# Side-chain swaps in a nanobody against a DsrE family protein

The target was a DsrE family protein from Thermoprotei: MPNCRENIKRQPPSELTMTKVLFLVVSGDEKMDLALTMAANAVTKKLYEDLKVIFFGPSEERLLKLEGPAKDNFEKLLSGGAIDSSCVNYANNKGIKDAIAKLNVKLMPAGDRLSYYLNNGYQVVTF

The starting binder was a 119-residue nanobody: EVQLVESGGGLVQAGGSLRLSCAASGFPFDFNIMGWYRQAPGKQRVVVASIYLNDRTDYANSVKGRFTISRDNAKNTVYLQMNSLKPEDTAVYYCARLRKFGGYSEHSWGQGTQVTVSS

Predicted complex (target, then binder):
């Protein structure tokens, strides 16, 4: 049967709306390295209206061990302001707070930062 | 060690043109949003133009159609072409590296270059 709701107005968007994305990086393994590569490429190519990264959990320990392409991508993201924060509570509990601060990553409560981005229309992708 | 050095300012008659340049160093230029701000005497520093990583641009309403921001990633340089200048455009112009976060911003600034538009 033909669609009987044919009276719905269809018009093309007058402009494309690009997504704002938050990468919530939890994993302390290879998934983090892939997330950093994907984020750096997305920022360089401006695939999203905005992209931010929060490190929360085991990824905060891996931050101290990054090398090669993952380290390079992290540094580029950091310089451009794509790295929002690392969770201060997790870092404190693991005794790595000062080491993360030496990387110039802001230490903030992950719940506060995540809620800010969600309340401001960001889509979350978790790694 | 972020350095932003503006040049190209000067005195110009109304209706004239100037091209500002900003040489950047100490950071991966192609990963950073760049912009121009200006500060007129006795006023706050305000945004003039921004350029994103893929050359998308934003302009203050007061300069749309007259000013053009551009960048050359190979030279780590951002430009502001200013046409149809008005006395109201008289200000110190600042190059900026723009870092925007949720709820706050951290910008780096150059020393500024004076633009004076005589009537």
């Amino acid at each position: 049967m033909p669609n009987c709701r044919e009276n719905i107005k269809r018009q093309p968007p007058s402009e494309l709306t690009m997504t704002k994305v938050l990468f919530l990086v939890v994993s302390g393994d290879e998934k983090m390295d892939l997330a950093l590569t994907m984020a750096a490429n997305a920022v360089t190519k401006k695939l999203y209206e905005d992209l931010k990264v929060i490190f929360f959990g085991p990824s905060e320990e891996r931050l101290l061990k990054l090398e090669g392409p993952a380290k390079d991508n992290f540094e580029k993201l950091l310089s451009g302001g794509a790295i929002d924060s690392s969770c201060v509570n997790y870092a404190n509990n693991k005794g790595i707070k000062d080491a993360i601060a030496k990387l110039n990553v802001k230490l903030m409560p992950a719940g506060d930062r995540l809620s800010y981005y969600l309340n401001n229309g960001y889509q979350v992708v978790t790694f | 060690e972020v350095q932003l050095v503006e040049s190209g300012g000067g005195l110009v008659q109304a209706g004239g043109s100037l091209r500002l340049s900003c040489a950047a160093s100490g950071f991966p230029f192609d990963f950073n949003i760049m912009g121009w701000y200006r500060q007129a005497p006795g006023k706050q520093r305000v945004v003039v133009a921004s350029i994103y990583l893929n050359d998308r641009t934003d302009y203050a309403n007061s300069v749309k159609g007259r000013f053009t921001i551009s960048r050359d990633n190979a030279k780590n340089t951002v430009y502001l072409q200013m046409n149809s200048l008005k006395p109201e455009d008289t200000a110190v112009y600042y190059c900026a590296r723009l870092r925007k976060f949720g709820g706050y911003s951290e910008h780096s600034w150059g020393q500024g270059t004076q633009v004076t538009v005589s009537s």

All structures and binding effects here were computed, not measured. Numbering runs sequentially along each chain, without an antibody scheme.

In the starting model, the binder's CDR1 lay against target helix residues A40, K76 and S79, while CDR2 met the stretch from V43 to E49. CDR3 spanned target residues K52, L78, G81, D84 and K106, and reached the helix bearing R113, Y116 and Y117. Each variant was compared with the baseline, meaning the best design so far.

## 1. Position 28

Swapping P to D at position 28 was predicted to reduce binding sharply. This CDR1 proline had rested against target K76 and S79, and the variant could not be placed reliably. Aspartate may have cost both a nonpolar contact and the ring's restraint on the loop.

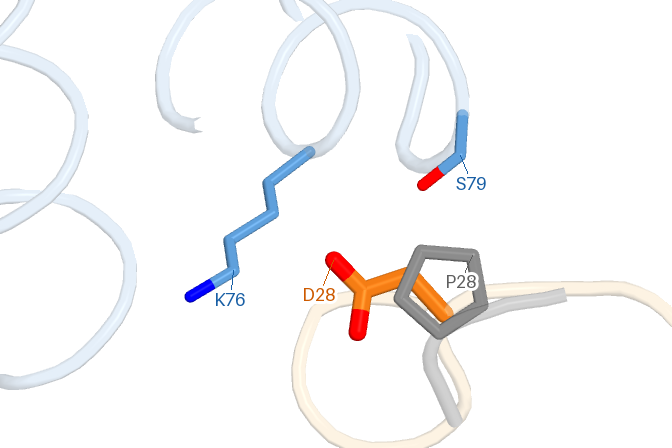
P to D at position 28, overlaid on the baseline pose, with the old side chain gray, the new one orange and target K76 and S79 blue. These views use one predicted model apiece and draw its polar contacts as dashes; only those that persist from model to model count as bonds in the text.

## 2. Positions 54 and 100

Changing N to S at position 54 and K to M at position 100 seemed to hurt predicted binding badly. Binder N54 had lain against target K45 and K46, hydrogen bonding to the K45 backbone, while the binder's K100 backbone bonded to target K52. No dependable pose emerged, and the swaps' effects could not be separated.

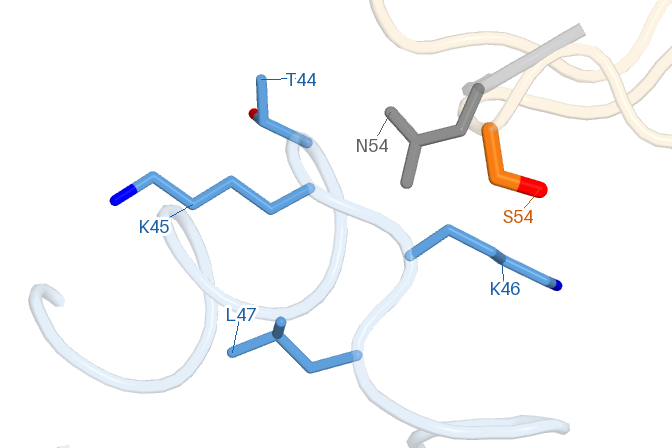
N to S at position 54, overlaid near target T44, K45, K46 and L47.

## 3. Positions 30 and 100

With D to I at position 30 and K to M at position 100, modelled binding appeared greatly diminished. Binder D30 had no steady target contact, and K100 bonded through backbone atoms that methionine also has. The old contacts did not explain the loss, and the new ones were uncertain.

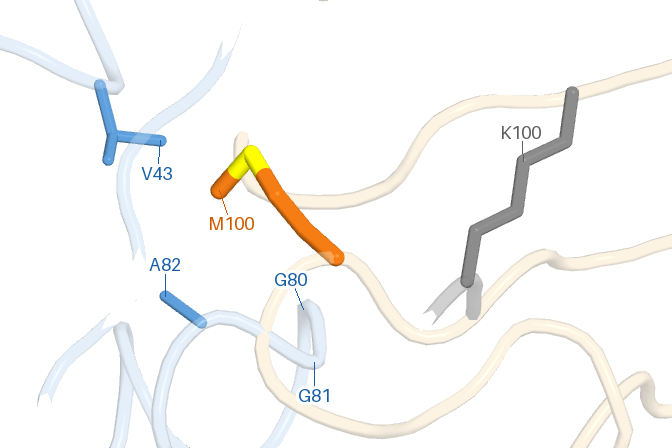
K to M at position 100, overlaid with target V43, G80, G81 and A82.

## 4. Positions 31 and 101

Compared with the baseline, the binder carrying F to D at position 31 and F to L at position 101 showed a large loss of predicted affinity. Binder F31 had leaned on target A40 and K76, and binder F101 on target G81 and D84. The pose was unresolved, but a charge at a packing site or the loss of either ring could have been costly.

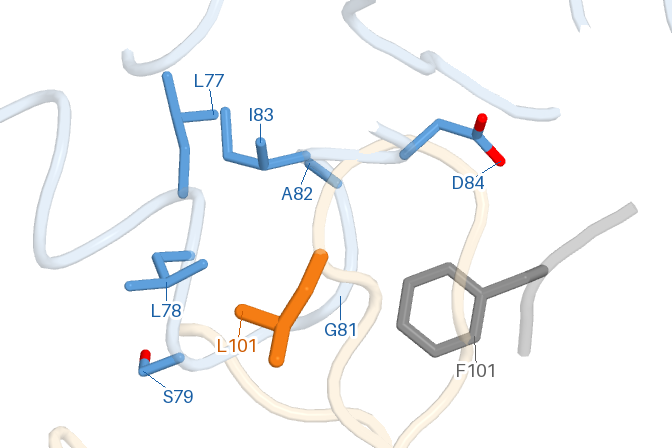
F to L at position 101, overlaid near target residues including G81, I83 and D84.

## 5. Positions 32 and 101

For the binder carrying N to Q at position 32 and F to N at position 101, computed association was strongly disfavored. No clear arrangement emerged. The longer glutamine may have spoiled the hydrogen bond from binder N32 to target S79, while asparagine offered little of the packing surface of binder F101.

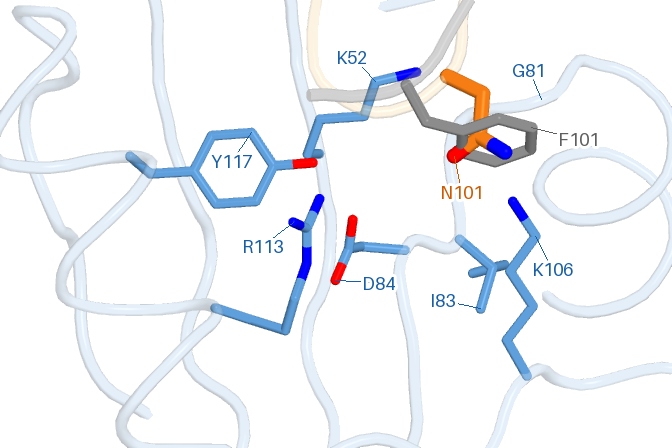
F to N at position 101, with target residues including G81, D84 and K106.

## 6. Position 32

The prediction for N to H at position 32 was weaker binding. The new contacts could not be trusted, but a bulkier ring plausibly failed to reproduce the short amide's hydrogen bond to target S79.

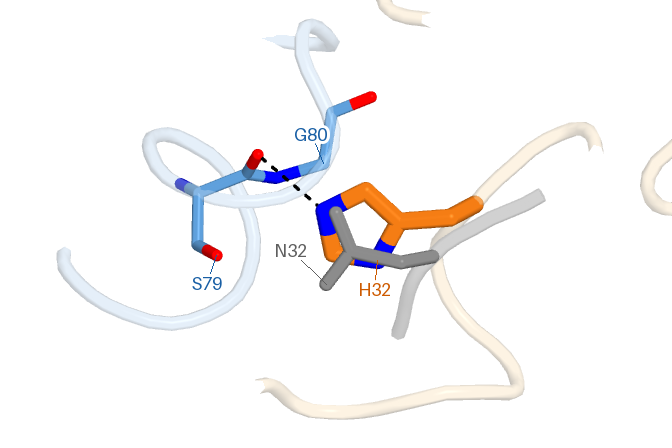
N to H at position 32, with target S79 and G80.

## 7. Positions 28 and 97

Swapping P to S at position 28 and R to Y at position 97 seemed to do considerable harm to predicted binding. Binder R97 had only grazed target S79, whereas the proline sat against both K76 and S79. The variant found no settled pose. Losing proline again may have mattered, though the tyrosine could also have contributed.

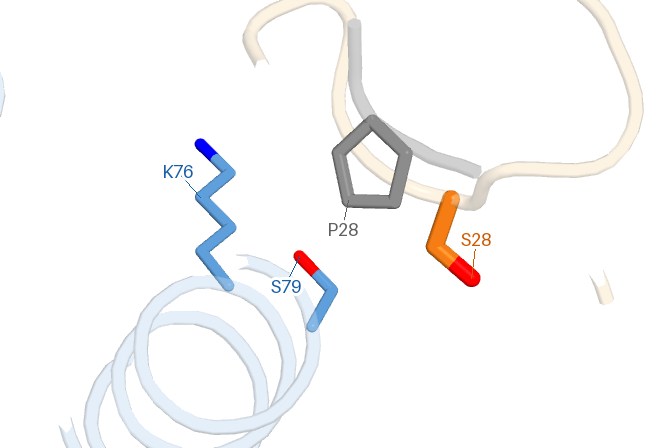
P to S at position 28, overlaid near target K76 and S79.

## 8. Position 99

With R to A at position 99, computed binding appeared much diminished. The arginine had hydrogen bonded to the target's L78 backbone and lain against G81, despite the like charge of target K106 nearby. Although the variant's placement was uncertain, those contacts were probably worth more than any relief from repulsion.

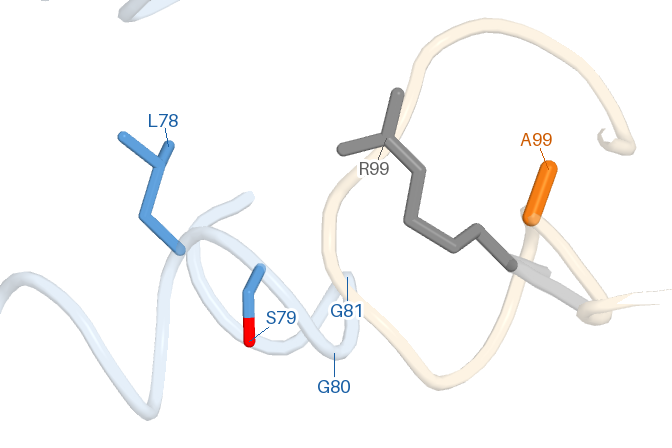
R to A at position 99, overlaid near target L78, S79, G80 and G81.

## 9. Positions 54 and 101

Relative to the baseline, N to S at position 54 with F to P at position 101 brought a steep drop in predicted affinity. There was no reliable pose to inspect. Serine may have fallen short of the target's K45 backbone, while proline removed the aromatic ring from target G81 and D84 and may have bent CDR3.

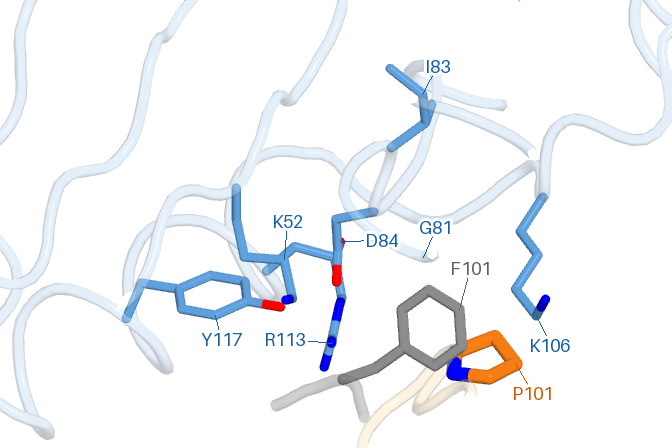
F to P at position 101, with target residues including G81, D84 and K106.

## 10. Positions 31 and 54

Modelled association was heavily disfavored for the binder carrying F to S at position 31 and N to G at position 54. The swaps removed the ring that met target A40 and K76 and the amide that met target K45. Either loss might explain why no convincing complex formed.

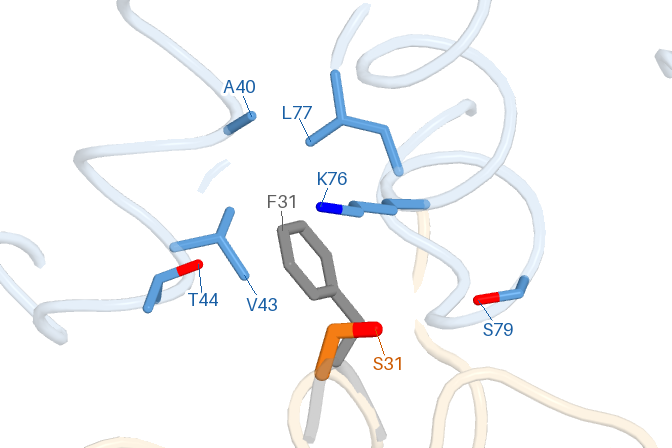
F to S at position 31, overlaid near target residues including A40, V43 and K76.

## 11. Positions 104 and 106

Together, Y to F at position 104 and E to D at position 106 were predicted to reduce binding. Both original residues had engaged target K106, the tyrosine by packing and the glutamate through a salt bridge. The new geometry was unclear, leaving the missing hydroxyl and the shorter acid as possible causes.

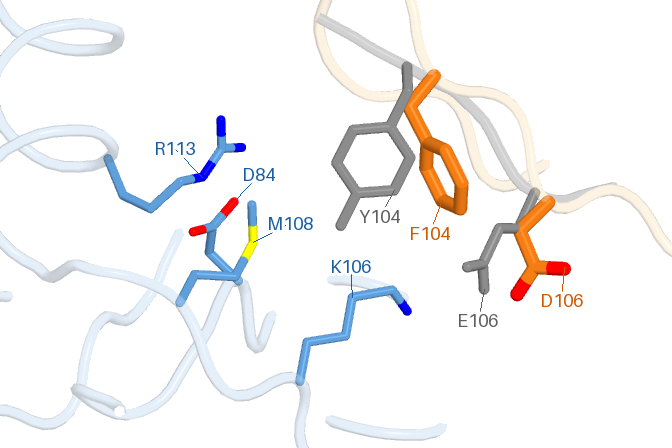
Y to F at position 104 and E to D at position 106, overlaid near target D84, K106, M108 and R113.

## 12. Position 31

The swap of F to K at position 31 seemed to hurt computed binding severely. The variant could not be positioned with confidence. A flexible, charged lysine was probably a poor substitute for a ring against target A40, especially beside the positive charge of target K76.

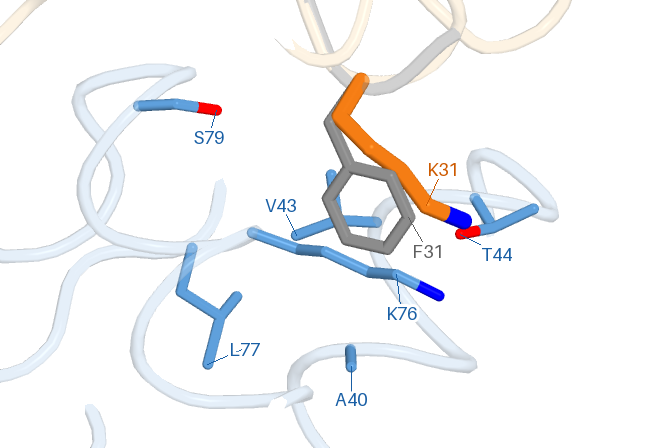
F to K at position 31, overlaid near target residues including A40, K76 and L77.

## 13. Position 104

In the presence of Y to I at position 104, predicted binding appeared far weaker. No trustworthy contacts were available for the isoleucine. A flat ring can lie along a lysine's aliphatic stem, and a shorter, branched side chain presumably could not match that fit on target K106.

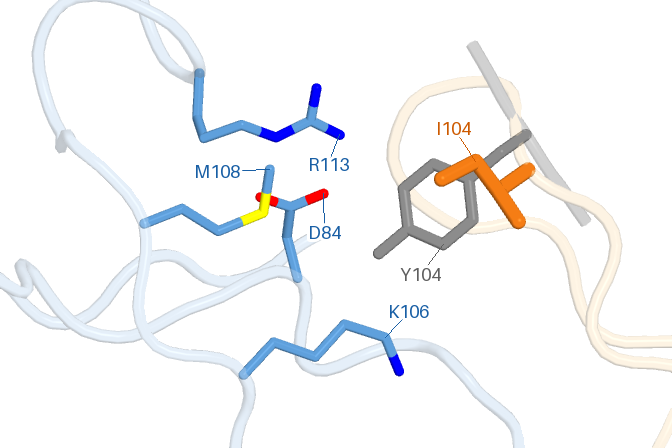
Y to I at position 104, overlaid near target D84, K106, M108 and R113.

## 14. Positions 31 and 102

Against the baseline, the binder with F to Y at position 31 and G to D at position 102 lost much of its expected affinity. The binder's G102 backbone had hydrogen bonded to target R113 and Y117. The pose became uncertain, perhaps because aspartate crowded that turn, or because the added hydroxyl fitted poorly near target A40.

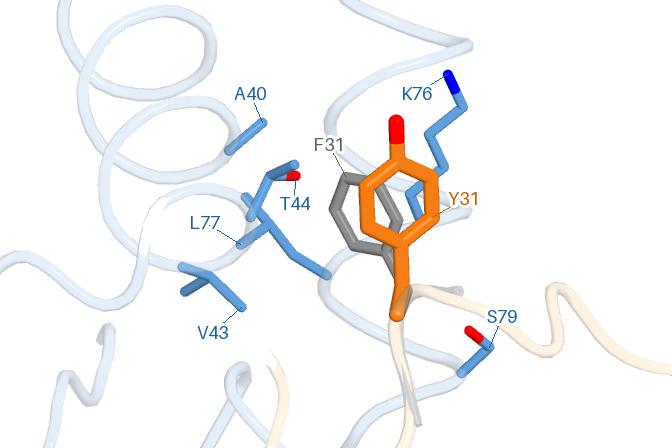
F to Y at position 31, overlaid near target residues including A40, T44 and K76.

## 15. Positions 31 and 104

For the variant with F to Q at position 31 and Y to Q at position 104, predicted association was far less favorable. It had no well-defined pose. Flexible amides likely could not replace the rings against target A40, K76 and K106. The starting design remained the baseline.

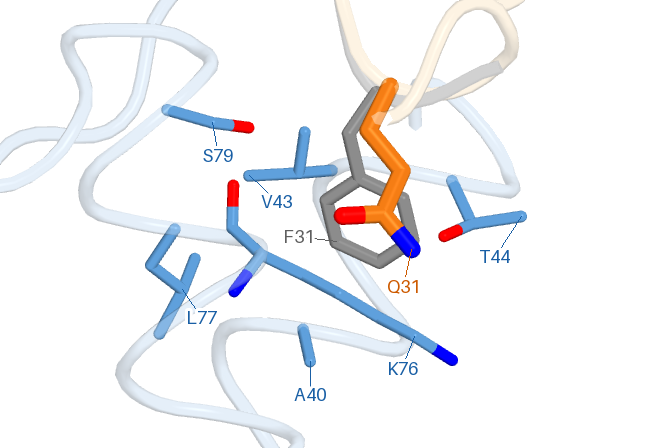
F to Q at position 31, overlaid near target residues including A40, V43 and K76.

## 16. Positions 98 and 100

Combining L to I at position 98 with K to M at position 100 was predicted to enhance binding, and both swaps were carried forward. Binder L98 had brushed target G80, whereas I98 made no steady contact. Binder M100 kept the backbone bond to target K52. Elsewhere, binder R97 gained a hydrogen bond to the target's S79 backbone, and binder L53 eased away from target V43.

The benefit may have come from a resettling of CDR3, and neither swap could be credited alone. Methionine had also featured in variants 2 and 3, so the accompanying swap apparently mattered.

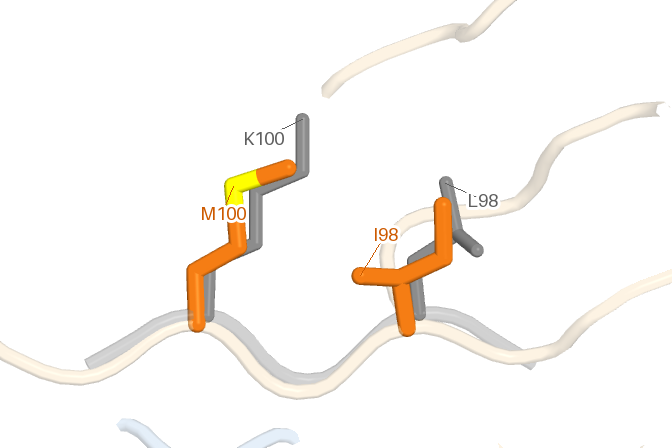
L to I at position 98 and K to M at position 100, with no target residue close enough to draw.

## 17. Positions 54 and 101

On the new baseline, N to S at position 54 with F to P at position 101 seemed to hurt modelled binding greatly. Binder N54 had only skimmed target K46 here, while binder F101 lay against target G81, D84 and K106. That made proline the likelier cause, although the swaps were not isolated and the pose was again unreliable.

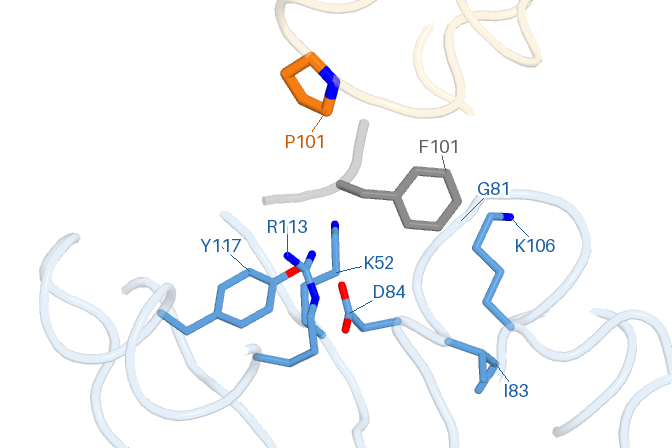
F to P at position 101, overlaid near target residues including G81, D84 and K106.

## 18. Position 53

With L to W at position 53, predicted binding appeared greatly enhanced, and the swap was kept. Leucine had scarcely reached target V43 and K46, whereas tryptophan settled against V43 and D50. Neighboring binder N54 gained hydrogen bonds to the target backbone at Y48 and E49. The broad indole probably filled space that leucine left open and steadied CDR2 against this loop.

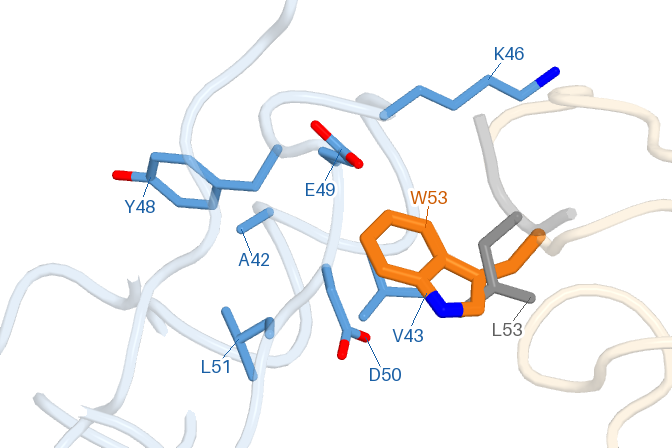
L to W at position 53, with target residues including V43, K46, Y48, E49 and D50.

## The resulting design

Variant 18 was the best overall, with predicted binding far better than the start. It carried L to W at position 53, L to I at position 98 and K to M at position 100.

Its sequence was: EVQLVESGGGLVQAGGSLRLSCAASGFPFDFNIMGWYRQAPGKQRVVVASIYWNDRTDYANSVKGRFTISRDNAKNTVYLQMNSLKPEDTAVYYCARIRMFGGYSEHSWGQGTQVTVSS

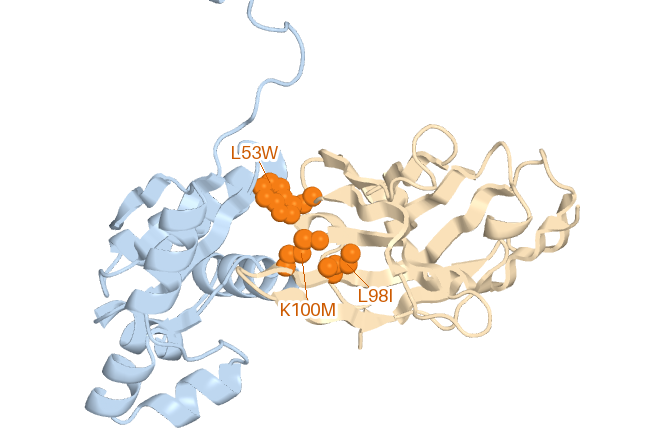
The whole final complex, with the target pale blue, the binder pale orange and side chains that differ from the start as orange spheres.

## What this target wants from a binder

The predictions favored rings at the main packing sites. Binder W53 met target V43 and D50, and binder F31 covered target A40, V43, K76 and L77. In CDR3, F101 lay against target G81, D84 and K106, and Y104 against target K106. Single swaps supported the choices at positions 31, 53 and 104, whereas position 101 was only changed alongside others.

Around these, the models preferred proline at binder position 28, a short amide at 32 and a long arginine at 99, all near target S79. Binder D55 and E106 supplied acids for target K46 and K106, respectively, while binder N54 and R97 bonded to the target backbone. The binder's own backbone at M100, G102 and G103 engaged target K52, R113, Y116 and Y117, which argued for retaining the glycines. Binder I98 and M100 were supported only as a pair.

The changes to avoid, by these predictions, were replacing interface rings with charged, small or branched side chains, trimming binder R99, and assuming that conservative swaps around target K106 would be harmless. The largest predicted gain came from enlarging a hydrophobic side chain that had only just reached the target.